# Mutating a nanobody against an RNase H type-1 domain-containing protein

The target is an RNase H type-1 domain-containing protein from Candidatus Shapirobacteria, possibly just one domain of it: MEISVYTDGGARGNPGPAGYGLVVYDQSHQILYQEKKFLGVKTNNEAEYLGLIAALAWVQNNSSKFSLHQITFYSDSELLVRQILGLYKVKSKNLKPLFATAQNLFTQINLPYQFRHVLREGNSLADKLANQAMDLRP

The starting nanobody, numbered sequentially along its chain, is: QWQLVESGGGLVQAGGSLRLSCTASGFTISTLLMGWYRQTAGNEREWVAFINSGGSTNYADSVKGRFTISRDNAKNTVYLQMNSLKPEDTAVYYCAAYDGPLGSRSWGQGTPVTVSS

The predicted pose of the binder on its target:
Amino acid sequence: MEISVYTDGGARGNPGPAGYGLVVYDQSHQILYQEKKFLGVKTNNEAEYLGLIAALAWVQNNSSKFSLHQITFYSDSELLVRQILGLYKVKSKNLKPLFATAQNLFTQINLPYQFRHVLREGNSLADKLANQAMDLRP
Amino acid sequence: QWQLVESGGGLVQAGGSLRLSCTASGFTISTLLMGWYRQTAGNEREWVAFINSGGSTNYADSVKGRFTISRDNAKNTVYLQMNSLKPEDTAVYYCAAYDGPLGSRSWGQGTPVTVSS
């Protein structure tokens, strides 16, 4: 099975009440999984990283169940994608441990994968879930 | 220039064993996901096994329990130990290297394996 994994993260303010959305599609564009999560007070970029980390954790826990052999991760955050691809340095003290966590989880993937940028219009469900998560604040 | 060279293919009787090798030159495999694929005439390449930089493995159902992928980073080499071979395992076997999140893939030229009954 090949899957596409979409994430989006954001905050109401920067920092502010934050959340992420995560959507997993199969090859036929059917939803295999979706998730939203309130993160407390975070920056926009922290929320983006935490969404990616949740996606990587889902893949780790589900790759054998679905007999996965190809994964494509998508984000509409150009900063996140460029940092993960090694094109931008991670300078922020708050992002460095999240970047290290994401990189470590990527190395644990035991099947082919890639990470791609998508325009915001192509990330609408993940964006909707992230917004709903921000509104779940306790 | 990145190159992958497979070796160890040949003719073997059903029930026999064979060990394939794939040696990289022009790059280091220690941080890469490595894999084996196979191709029969008239068909697309199918994946056989993957091994990540930490040694975690993934196998196609058709080879589980019979094939073992391993790596020797000091020799810049990946292996496929093939046991309990069947005529259905007859194919050209290809090594592949993956460059992480970029998704780039490099292939070897292949090594033929024939399993006779």

Every structure described here, and every rise or fall in binding, is a computational estimate rather than a measurement.

## CDR1 and CDR2 beside target N110 to P112

Does L33→R hurt the nanobody's binding? Yes, it is predicted to hurt badly. Binder L33, in CDR1, rests against target N110, L111 and P112, whereas the arginine variant has no reliable placement on the target. A long, charged side chain probably fits poorly against this partly nonpolar stretch. The starting design remains the running best.

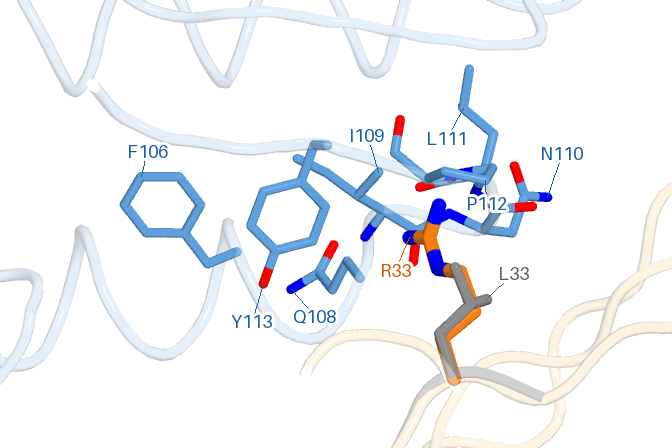
L33→R is overlaid on the earlier pose near target N110, L111 and P112, with the old side chain gray, the new one orange and target residues blue. Only one of the repeated predictions is pictured each time, with dashes for its possible hydrogen bonds; the description keeps to bonds found in a majority of the models.

After L33→N, N52→R and S53→R, how well does this nanobody bind? Far less well than before, by prediction. In the running best, binder N52 hydrogen-bonds to the backbone of target T107 and Q108 and lies against N110, while binder S53 only grazes T107. Replacing them along with the packing L33 leaves no convincing complex. Two bulky arginines may crowd CDR2, but no single mutation can be blamed, and none is kept.

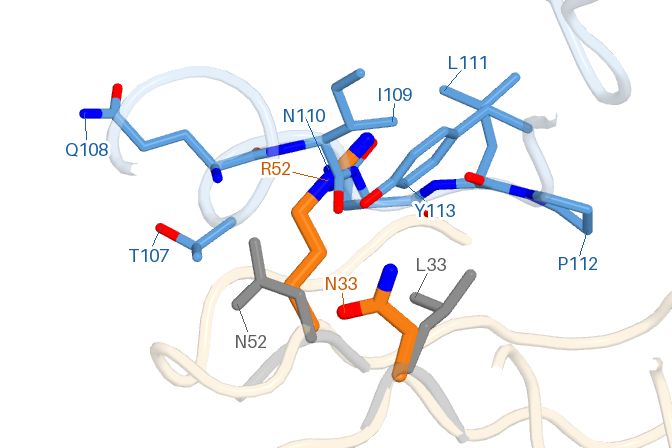
N52→R and L33→N are overlaid on the earlier pose beside target T107 through Y113.

## The CDR3 tip and the end of CDR2

Judge the L102→Q variant: does binding to the target drop? No, predicted binding climbs. Binder Q102 keeps the leucine's contact with target L85, and its backbone gains a hydrogen bond to target R116. Because that bond comes from the main chain, glutamine may help indirectly, by letting CDR3 settle differently. L102→Q is carried forward in the new running best.

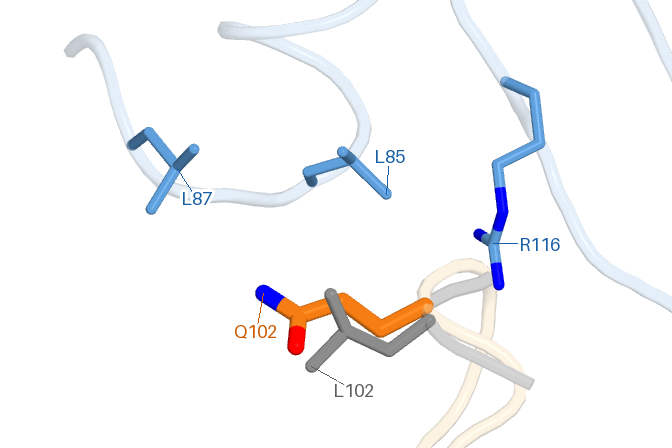
L102→Q is shown with target L85, L87 and R116.

Which direction does binding move with N58→D? Steeply downward, according to the prediction. Binder N58 sits against target N110, and with aspartate no dependable binding arrangement emerges. Aspartate is almost the same size, but carries a negative charge and lacks the amide's hydrogen-bond donor. This suggests that matching asparagine's size is not enough, and N58 stays.

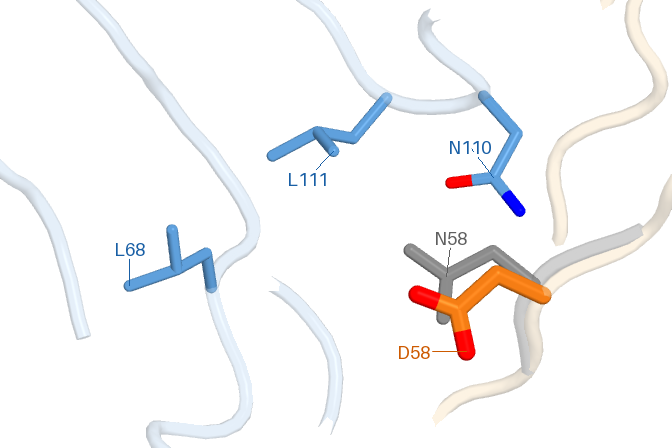
N58→D is overlaid on the earlier pose near target L68, N110 and L111.

Does P101→Y impair binding to the target? Yes, modelled binding is severely impaired. Binder P101 nestles against target I84, F106 and Y113 and shares a backbone-to-backbone hydrogen bond with F115. Tyrosine keeps these contacts, reaches target L85 and hydrogen-bonds to target Q103. Elsewhere, binder N52 gains a bond to the backbone of target I109, while binder Q102 loses touch with L85.

These contacts do not explain so large a loss. Proline's ring restricts the backbone and may hold CDR3 in a useful shape. The running best keeps P101.

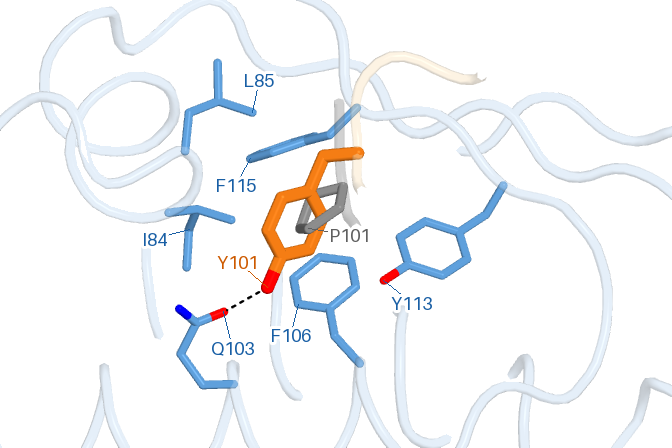
P101→Y is shown among target I84, L85, Q103, F106, Y113 and F115.

## Around target P112 and Y113

Do L33→I, F50→V and G103→D together hurt binding? Yes, the computed loss is large. Binder L33 and F50 both cover target L111 and P112, while binder G103 just brushes Y113 and Q114. The variant cannot be placed with confidence. Isoleucine and valine are still hydrophobic, but they reshape and shrink the packing surface, and aspartate adds charge where there was no side chain. Any of these could be responsible, and all are dropped.

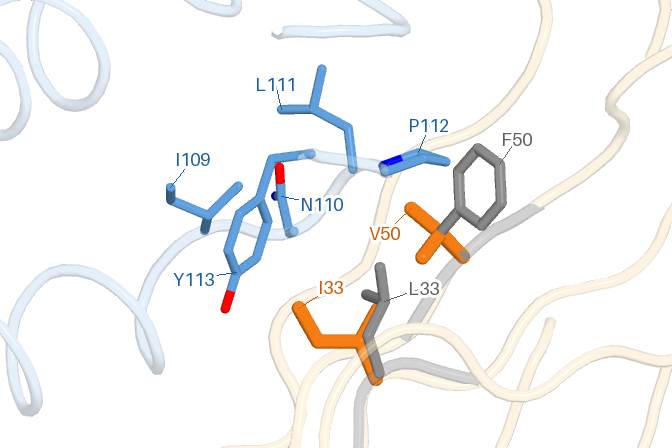
L33→I and F50→V are overlaid on the earlier pose beside target I109 through Y113.

After D99→G, how well does the nanobody bind? It is expected to bind much less well. Binder D99 has no lasting contact with the target, yet the glycine variant yields no trustworthy complex. Lost contacts cannot account for this, though glycine's flexibility may loosen CDR3. The running best is unchanged.

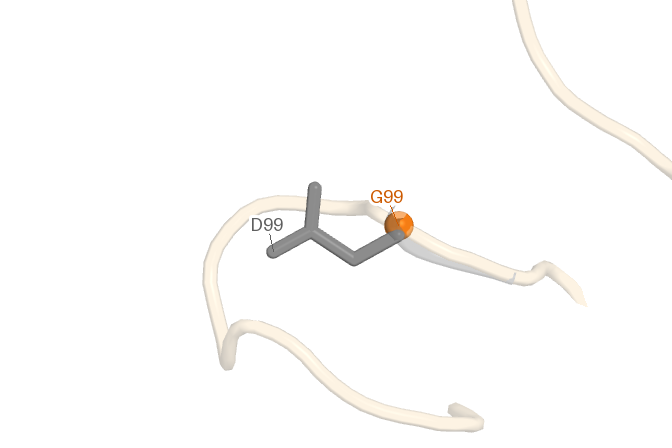
D99→G is overlaid on the earlier pose, with no target residue close enough to be drawn.

Judge the P101→G variant: does binding drop? Yes, predicted binding drops sharply. Glycine removes the ring that meets target I84, F106 and Y113, and the nanobody's position becomes uncertain. Since both a larger and a smaller residue fare badly, proline's compact shape and backbone restraint probably matter. P101 stays.

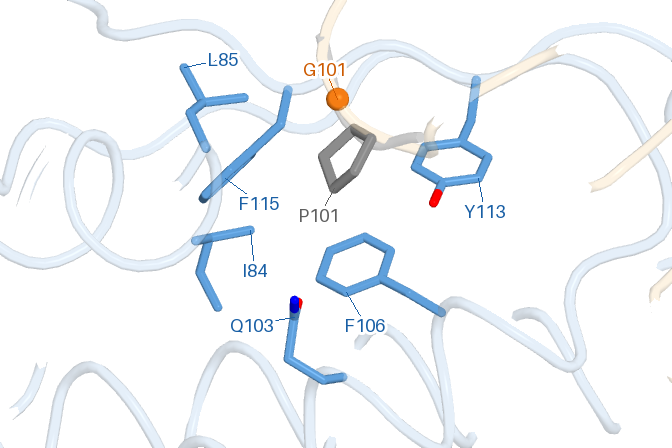
P101→G is shown with target I84, F106, Y113 and F115.

## CDR2 and neighbouring loops

Which direction does binding move with L33→F, N52→Q and P101→R? Far downward, as modelled. In the running best, binder L33 covers target N110 to P112, binder N52 bonds to the backbone of Q108, and binder P101 meets I84, F106 and Y113. Every replacement is larger, and no clear binding mode remains. Crowding or the loss of proline's restraint is plausible, but the trial cannot separate the mutations. All are discarded.

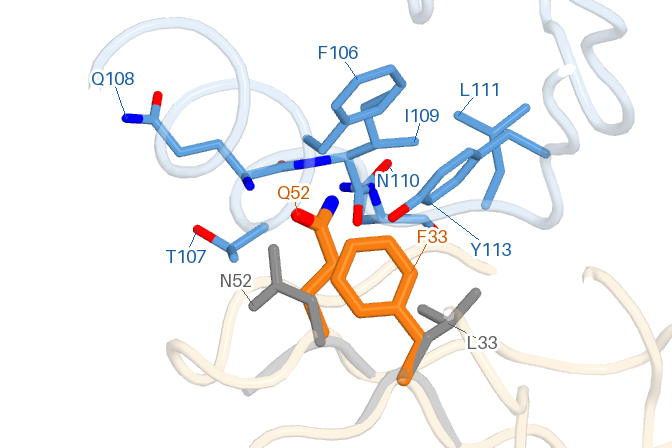
L33→F and N52→Q are overlaid on the earlier pose near target T107, Q108, N110 and L111.

Do N52→Y, S56→P and Q102→N impair binding? Yes, the predicted impairment is severe. Binder N52 and S56 normally hydrogen-bond to the backbone of target Q108 and to target N110 respectively, while binder Q102 touches L85 and bonds through its backbone to R116. The variant finds no reliable seat on the target. Tyrosine replaces a small amide with a large ring, proline removes serine's hydroxyl, and asparagine shortens the reach of position 102. Each could contribute, and none is retained.

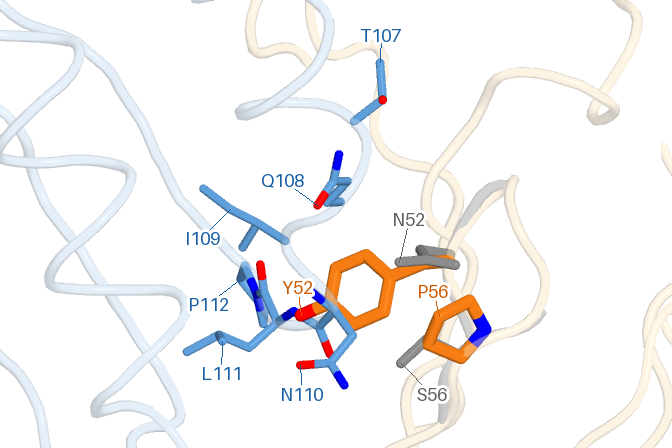
N52→Y and S56→P are overlaid on the earlier pose beside target T107 through P112.

Does N58→M hurt binding? Yes, computed binding suffers greatly. The short amide beside target N110 becomes a longer, nonpolar chain, and no credible complex forms in the prediction. Methionine is neutral, so the charge introduced by N58→D cannot be the only way to upset this position. Length and polarity may both count, and N58 is kept.

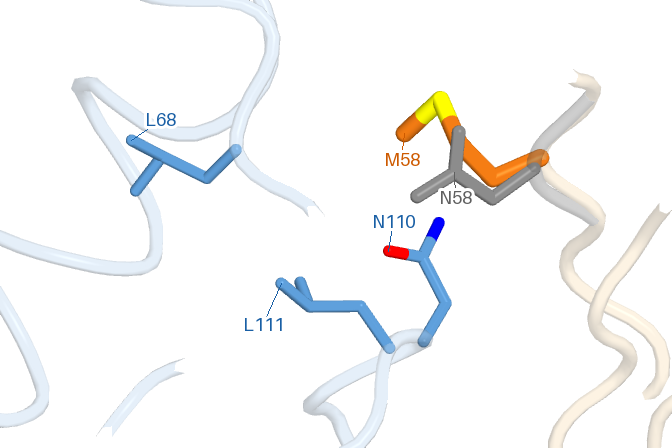
N58→M is overlaid on the earlier pose near target L68, N110 and L111.

## The edges of the interface

After G54→K, D99→Y and G100→L, how well does the nanobody bind? Better than before, by prediction. Binder G54 has no stable target contact, whereas K54 leans on target T107. Binder G100 only skims target Y113, whereas L100 packs against it. Y99, like the aspartate it replaces, makes no persistent contact. Elsewhere, binder F50 reaches target H69, binder N52 bonds to the backbone of I109, and binder P101 picks up the contact with L85 that Q102 loses.

Leucine suits an aromatic neighbour, and lysine's long carbon chain can lie against threonine, so added packing is a plausible cause. No mutation is isolated, however, and all three enter the running best alongside L102→Q.

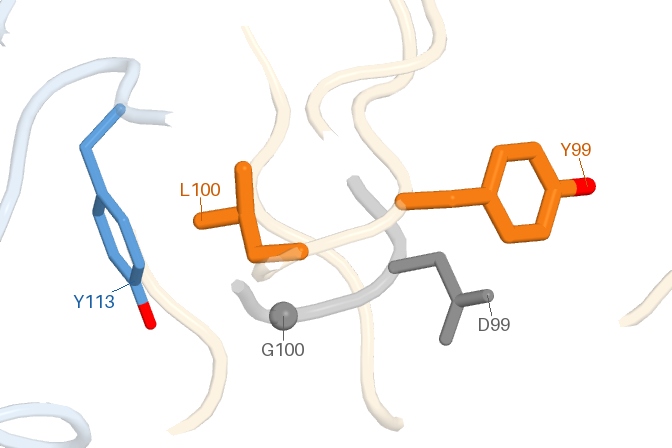
G100→L and D99→Y are shown with target Y113.

Judge the R105→K variant: does binding drop? Yes, modelled binding drops a long way. Neither residue at binder position 105 holds a steady contact with the target, and both are positively charged, yet the nanobody shifts on the target. Direct contacts offer no explanation, although arginine may support the shape of CDR3 in a way that lysine cannot. R105 stays.

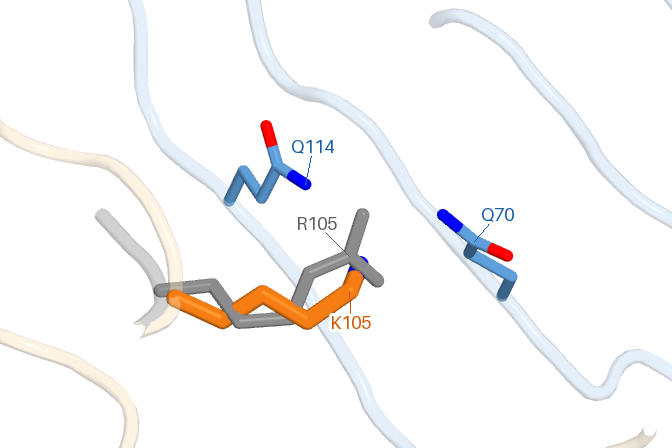
R105→K is shown near target Q70 and Q114, with the old binder overlaid on the new pose.

Which direction does binding move with L100→F? Downward, in the prediction. Binder L100 lies against target Y113, and phenylalanine keeps that contact while adding P112. The added contact does not explain the decline, but a rigid, flat ring may fit here less comfortably than leucine. The running best keeps L100.

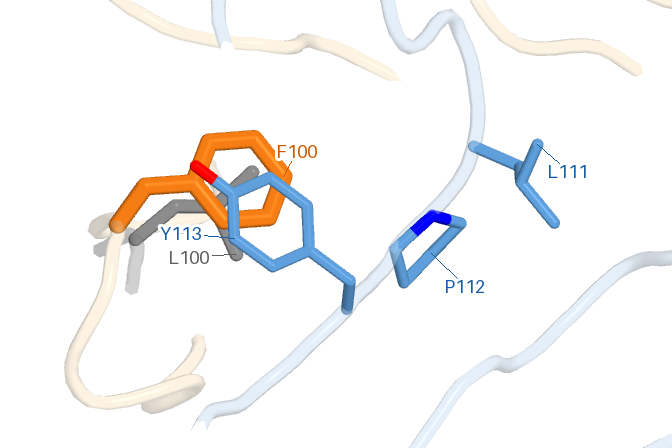
L100→F is shown with target L111, P112 and Y113.

Does N58→Q impair binding? Yes, binding is predicted to be heavily impaired. Glutamine preserves the amide of binder N58, which touches target N110, and adds just one methylene group, yet the variant has no well-defined place on the target. Together with the aspartate and methionine trials, this suggests a need for a neutral amide at asparagine's length. The mutation is not kept.

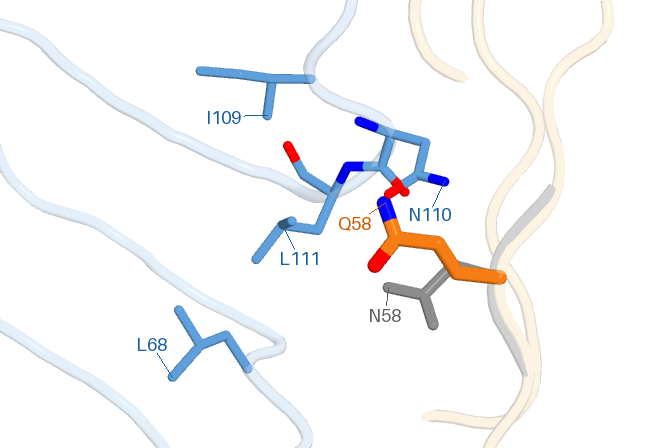
N58→Q is overlaid on the earlier pose near target L68, I109, N110 and L111.

## The interface as a whole

The overall best design carries G54→K, D99→Y, G100→L and L102→Q. It has a confidently modelled interface and is predicted to bind far better than the starting nanobody.

Its sequence is: QWQLVESGGGLVQAGGSLRLSCTASGFTISTLLMGWYRQTAGNEREWVAFINSKGSTNYADSVKGRFTISRDNAKNTVYLQMNSLKPEDTAVYYCAAYYLPQGSRSWGQGTPVTVSS

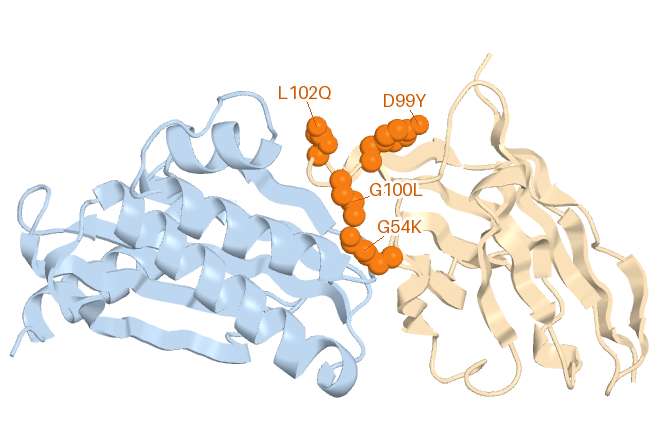
The whole final complex is shown with the target pale blue, the binder pale orange and the side chains that differ from the start as orange spheres.

Around target T107 to N110, the predictions favor small, neutral, polar side chains. In the final design, binder N52 bonds to the backbone of T107 and I109, S56 and the backbone of T57 bond to N110, and N58 rests against N110. The evidence is firmest for N58, where even close relatives fare badly.

Beside this polar patch, they favor well-fitted hydrophobic residues: binder L33 and F50 on target L111 and P112, Y98 on P112, and W47 and F50 on H69. In CDR3, they favor leucine over phenylalanine at position 100, against target Y113. They also favor proline at 101, which meets target I84, L85 and Y113 and pairs with the backbone of F115. Glutamine is preferred to leucine at 102, although it is not among the final design's main contacts. K54, on target T107, and Y99 are supported only as a group with L100.

The predictions argue against arginine at binder position 33, replacing N58 or P101, glycine at 99 and lysine at 105. For this target, extra contacts need not improve predicted binding, and a residue that makes no steady contact is not necessarily free to change.